# Side-chain swaps in a minibinder against Csx3

The target was the CRISPR-associated protein Csx3 from the TACK group, possibly a single domain of it.

Target sequence: MGWNVKFQRFFFPQYTVIYFELGGTITPHILQLVKPPKADGKRGVIISGRGPIWLHSFLAHHYHYCKWVAHHDPRLGAVVVQSHSPDREVGEIIPFDLPKELLED

Starting design: MNLANLSEEELRKAAEIIAELAKGRMAVAVMHAMNLAREIRASGGKGEARLRRKFNRAARVYEREIKKSKGKLKKEAREKLEGLKRLIQ

The starting design, a helical minibinder of 89 residues, had no reliable placement on the target. All structures and binding effects described here were inferred by computation, not observed. Each variant was compared with the reference, the best design up to that point. Swapped positions always belong to the binder.

## 1. A to V at position 58

With the binder unplaced, A58 in helix 3 had no assignable contacts. The variant scored below the starting design. It also lacked a dependable pose, leaving no contacts to explain the difference.

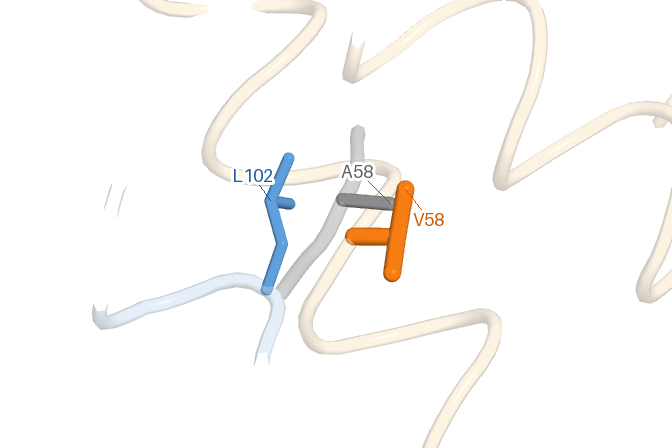
A to V at position 58 near target L102, with the old side chain gray, the new one orange and target residues blue. Only one of the repeated predictions is pictured each time, with dashes for its possible hydrogen bonds; some don't hold up in repeat predictions, and the text doesn't count them.

## 2. K to L at position 80

K80, in helix 4, likewise had no known partner. This variant was far more likely to bind, by the model, and became the reference. The binder now took a defined pose, although L80 made no stable target contact. The effect was presumably indirect, perhaps through leucine stabilizing the helical fold.

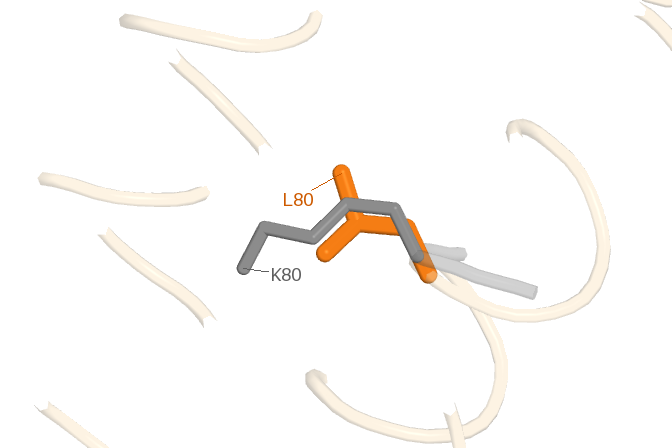
K to L at position 80, with no target residue near enough to show.

## 3. E to K at position 16, H to S at position 32

E16 in helix 1 rested against target P13, and H32 in helix 2 against target F10 and L102. The pair was predicted to impair binding severely. The binder could no longer be placed reliably. Serine may have been too small to cover the hydrophobic patch, but the charge reversal could also have been responsible.

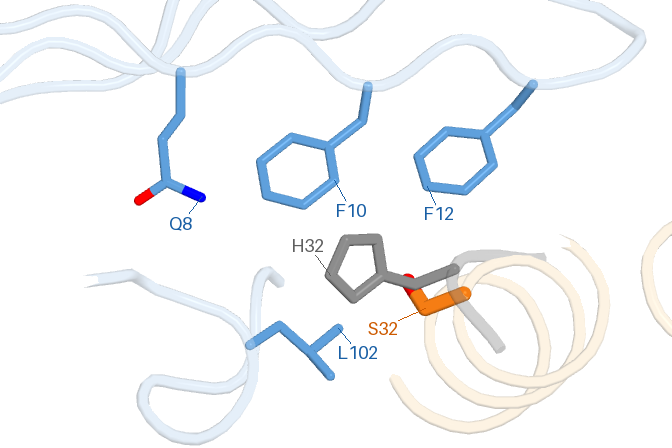
H to S at position 32, with target Q8, F10, F12 and L102.

## 4. M to I at position 31, H to M at position 32

On helix 2, M31 lay against target F12, beside H32 on target F10 and L102. Together the swaps were computed to be unfavorable. Those contacts persisted, while I31 also reached target P13, M32 reached target F12, and binder E20 gained a hydrogen bond to target Q14. The added contacts did not explain the decline.

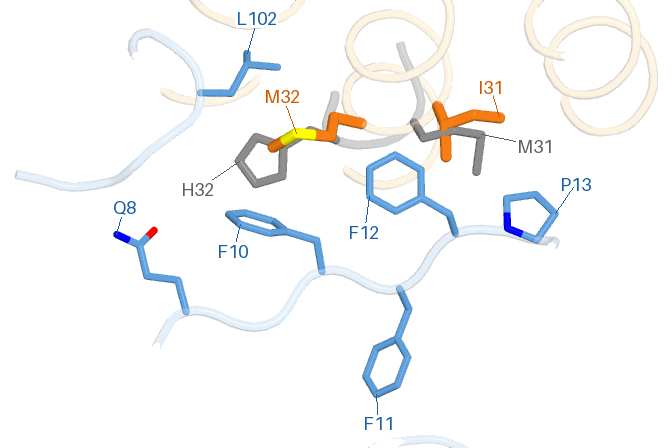
M to I at position 31 and H to M at position 32, with target F10, F12, P13 and L102.

## 5. M to I at position 31

M31, the partner of target F12, was swapped alone. The variant scored below the reference. I31 still met F12, but binder R57 lost contact with target E101. Isoleucine branches close to the backbone and may fit this helical site less well than flexible methionine, which could also account for variant 4.

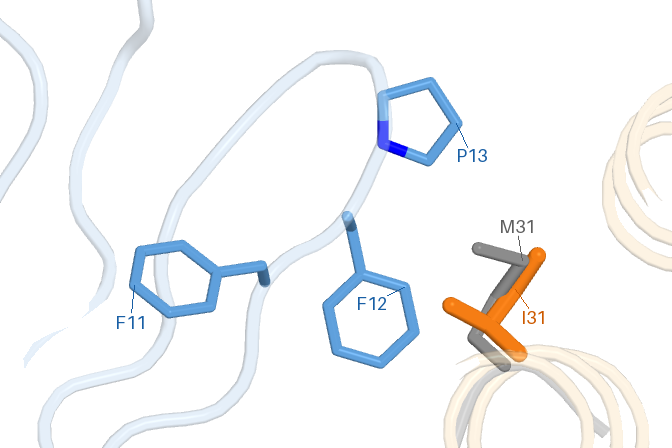
M to I at position 31, with target F11, F12 and P13.

## 6. R to V at position 25

R25 in helix 2 lay along target D97 and P99 and formed a salt bridge with target E101. By the model, the variant was much less likely to bind. Valine still touched D97 and P99 but could not pair with a charge. Binder V28 also left target F96, and binder R57 left E101. This acidic stretch probably favored a long, positive side chain.

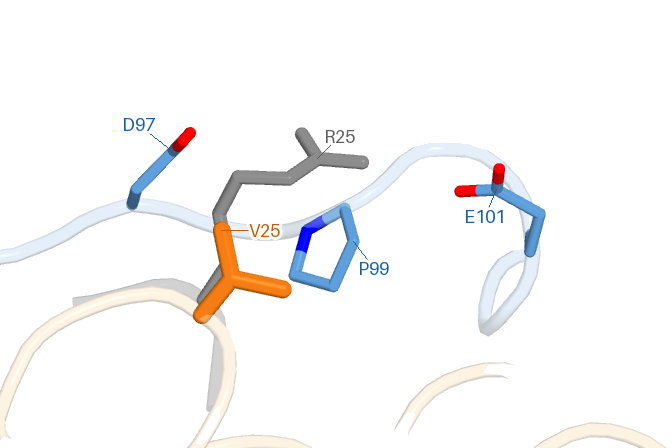
R to V at position 25, with target D97, P99 and E101.

## 7. A to K at position 4, H to Y at position 32

A4, in a loop, had no lasting target contact, while H32 touched target F10 and L102. The combination was computed to be strongly unfavorable. K4 stayed off the target, and Y32 kept both partners. Binder E20, R50 and R57 gained polar contacts with target Q14, D105 and E104, respectively, but binder N35 lost its hydrogen bond to the backbone of target F11. The larger ring may have displaced helix 2, though neither swap was tested alone.

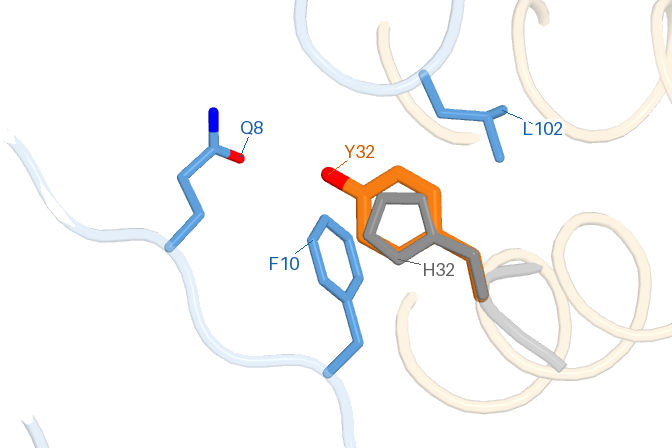
H to Y at position 32, with target Q8, F10 and L102.

## 8. E to R at position 16, A to H at position 58

E16 sat against target P13, and A58 just grazed target L102. The variant scored far below the reference. No trustworthy pose remained. As in variant 3, position 16 had turned positive, a possible shared cause, although histidine might also have crowded L102.

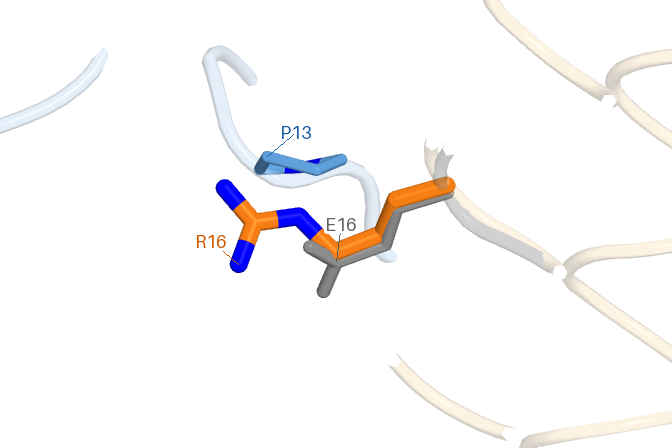
E to R at position 16 near target P13, with the variant overlaid on the reference pose.

## 9. R to H at position 57, A to M at position 58

In helix 3, R57 leaned on target E101, next to the faint contact between A58 and target L102. These swaps were predicted to impair binding greatly. The binder again lost its defined placement. Every variant enlarging position 58 had fared worse, suggesting limited room there, but the contribution of H57 could not be separated.

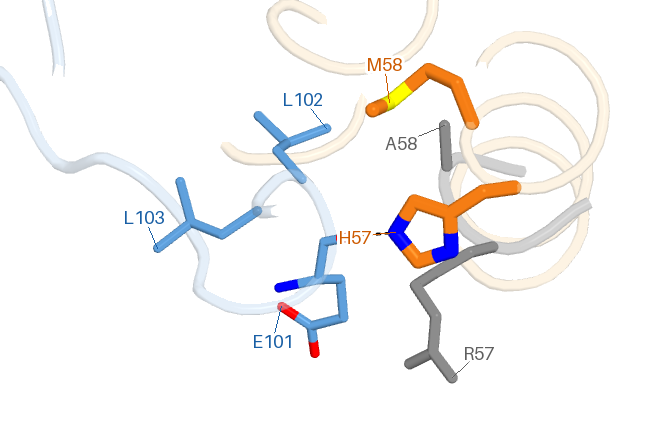
R to H at position 57 and A to M at position 58, with target E101, L102 and L103.

## 10. H to M at position 32, K to R at position 54

H32 touched target F10 and L102, and K54 in helix 3 lay against target E104 in a salt bridge. The pair was predicted to improve binding and joined L80 in the new reference.

M32 added target F12 to its partners, R54 preserved the bridge, and binder M31 reached target P13. Binder R25 lost its bridge to target E101, and binder V28 lost target P99. Methionine may have filled the hydrophobic patch better, and arginine offers more hydrogen-bond donors than lysine, but this comparison could credit neither alone.

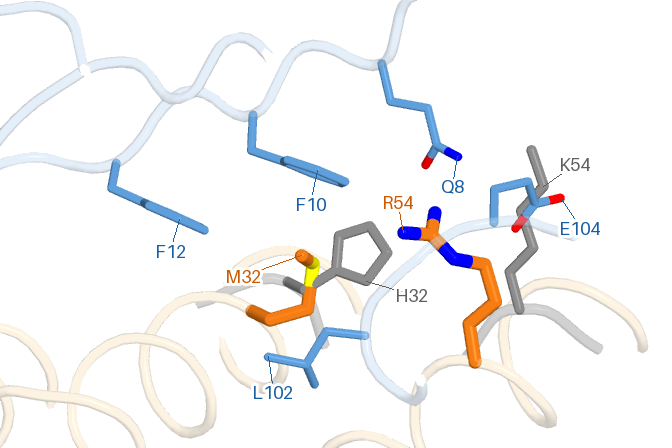
H to M at position 32 and K to R at position 54, with target F10, F12, L102 and E104.

## 11. A to R at position 19, E to Q at position 20

Both helix 1 residues only brushed target Q14. The model rated the variant far less likely to bind. R19 settled against Q14, Q20 had no steady partner, and binder R57 gained a hydrogen bond to the backbone of target L103. Binder K23 came away from target P95, possibly because the bulkier arginine shifted this edge of the interface.

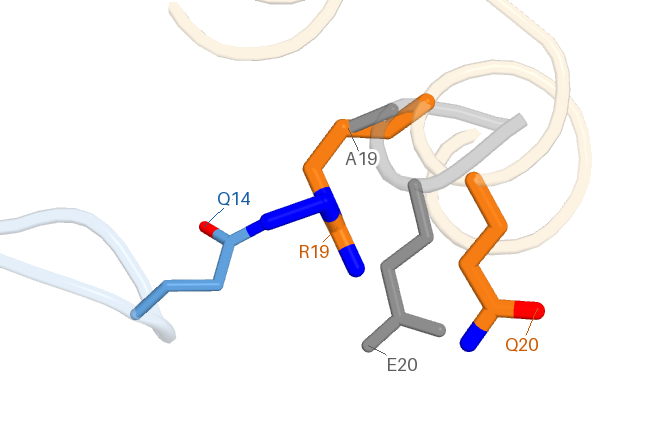
A to R at position 19 and E to Q at position 20, with target Q14.

## 12. R to W at position 64

R64 in helix 3 formed a salt bridge with target E101. Its replacement was computed to be unfavorable. Tryptophan found no lasting contact, and binder V61 lost target L102. The charge pair probably helped hold this part of the helix against the target.

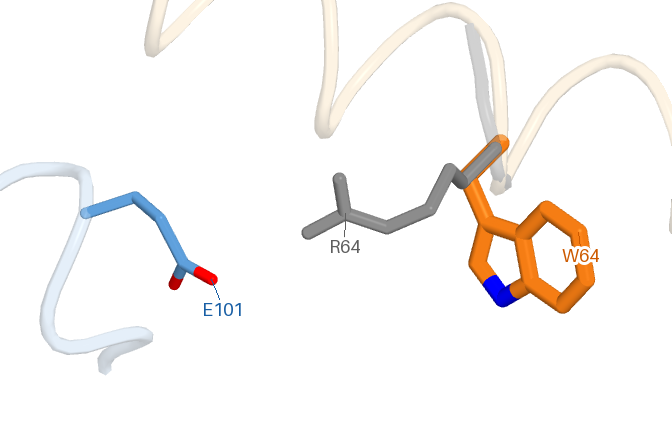
R to W at position 64, with target E101.

## 13. R to E at position 25

In this reference, R25 touched target D97 and P99, and its salt bridge went to D97. The swap scored far below the reference. E25 kept both neighbors but put a negative charge beside D97, and binder V61 lost target L102. Repulsion likely contributed, although the earlier valine result suggested that losing arginine was costly in itself.

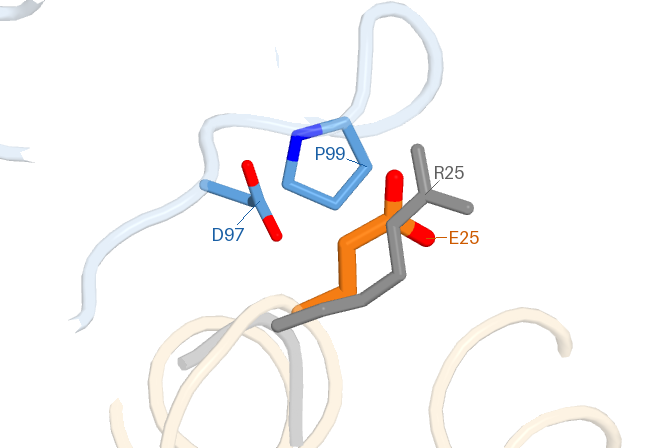
R to E at position 25, with target D97 and P99.

## 14. A to R at position 29

A29 in helix 2 made only glancing contact with target L102. Arginine here was predicted to impair binding. It bridged to target D97 and lay on target P99, while binder R57 gained a hydrogen bond to the backbone of target L103. However, binder K23, R25 and V28 lost target P95, P99 and L102, respectively. The new side chain apparently gained its contacts at its neighbors' expense.

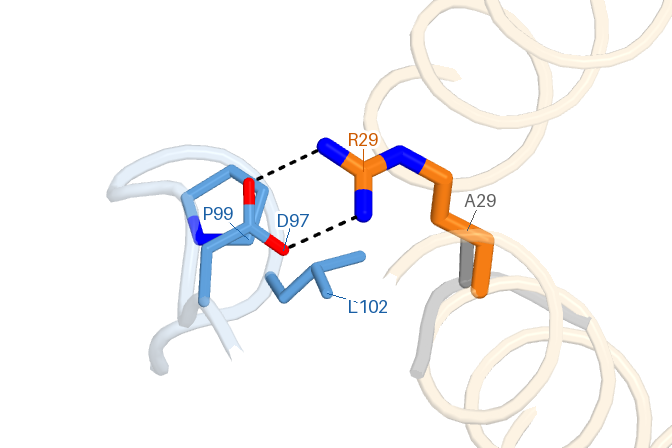
A to R at position 29, with target D97, P99 and L102.

## 15. I to K at position 17, R to S at position 57

I17 in helix 1 had no regular target partner, while R57 lay against target E101 and hydrogen-bonded to its backbone. The variant scored above the reference and replaced it, carrying both swaps forward. K17 remained off the interface, and S57 only skimmed E101. The contacts did not explain the gain, but the arginine at position 57 appeared dispensable.

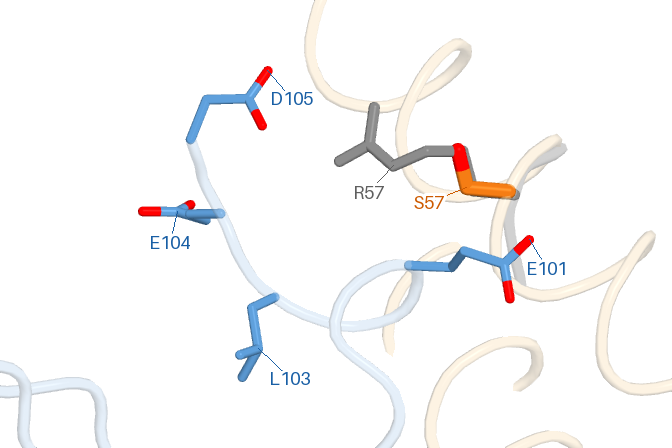
R to S at position 57, with target E101, L103, E104 and D105.

## 16. E to A at position 16

E16 still rested on target P13. With alanine, the design was less likely to bind, by the model. A16 scarcely reached target P13 and Q14, suggesting that glutamate's longer side chain supplied useful packing against the proline ring.

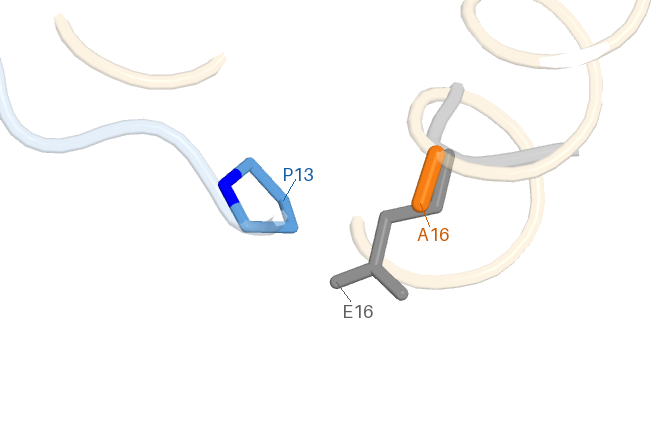
E to A at position 16, with target P13.

## 17. R to K at position 54

R54 lay against target E104, formed a salt bridge with it, and hydrogen-bonded to the backbone of target L102. The return to lysine was computed to be highly unfavorable. K54 touched E104 but made neither polar interaction, and binder V61 moved from target L102 to P99. Arginine's broad guanidinium group probably engaged both partners in a way lysine could not. This supported a role for R54 in variant 10, without settling that of M32.

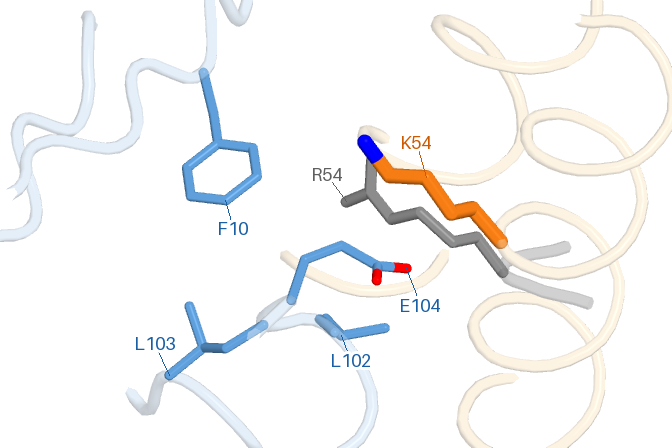
R to K at position 54, with target F10, L102, L103 and E104.

## 18. E to N at position 16, A to T at position 29

E16 contacted target P13, and A29 lightly touched target L102. The variant scored far below the reference. N16 hardly reached P13, and T29 only grazed target P99 and L102. Binder V61 gained P99, while binder V28 lost L102. Shortening position 16, crowding position 29, or both may have been responsible.

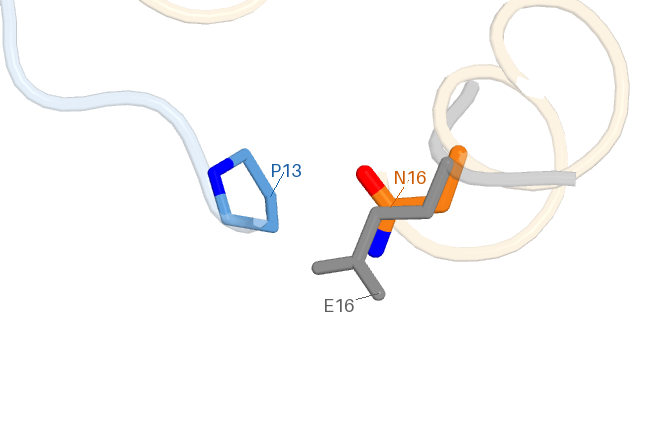
E to N at position 16, with target P13.

## The final design

Variant 15 was the best overall. It had a confidently predicted interface and was far more likely to bind than the start, by the model. It carried I to K at position 17, H to M at position 32, K to R at position 54, R to S at position 57 and K to L at position 80.

Final sequence: MNLANLSEEELRKAAEKIAELAKGRMAVAVMMAMNLAREIRASGGKGEARLRRRFNSAARVYEREIKKSKGKLKKEARELLEGLKRLIQ

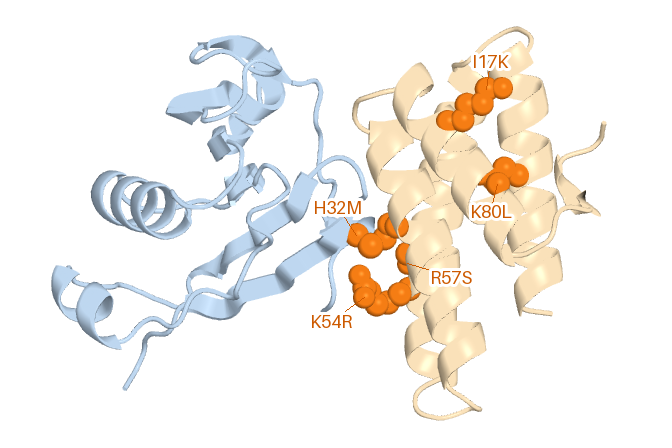
The final complex, with the target pale blue, the binder pale orange and side chains that differ from the start as orange spheres.

## What this target wants from a binder

The predictions favored a hydrophobic center on helix 2, with binder V28, M31 and M32 together covering target F10, F12, P13, F96 and L102. Flexible methionines appeared to suit this patch, and binder N35 added a hydrogen bond to the backbone of target F11. Binder E16, K23 and V61 extended the packing to target P13, P95 and L102, respectively.

Around that center, the predictions favored arginines facing acidic residues: binder R25 with target D97, binder R64 with target E101, and binder R50 and R54 with target E104. Positive charge alone was not enough, since lysine at position 54 and an extra arginine at position 29 both scored lower. Away from the interface, leucine at position 80 gave a large predicted gain.

The predictions argued against replacing the arginines at positions 25, 54 and 64, shortening position 16, or putting isoleucine at position 31. They also favored keeping alanine at positions 29 and 58. A positive charge at position 16 and serine or tyrosine at position 32 looked risky too, though that evidence came only from paired swaps.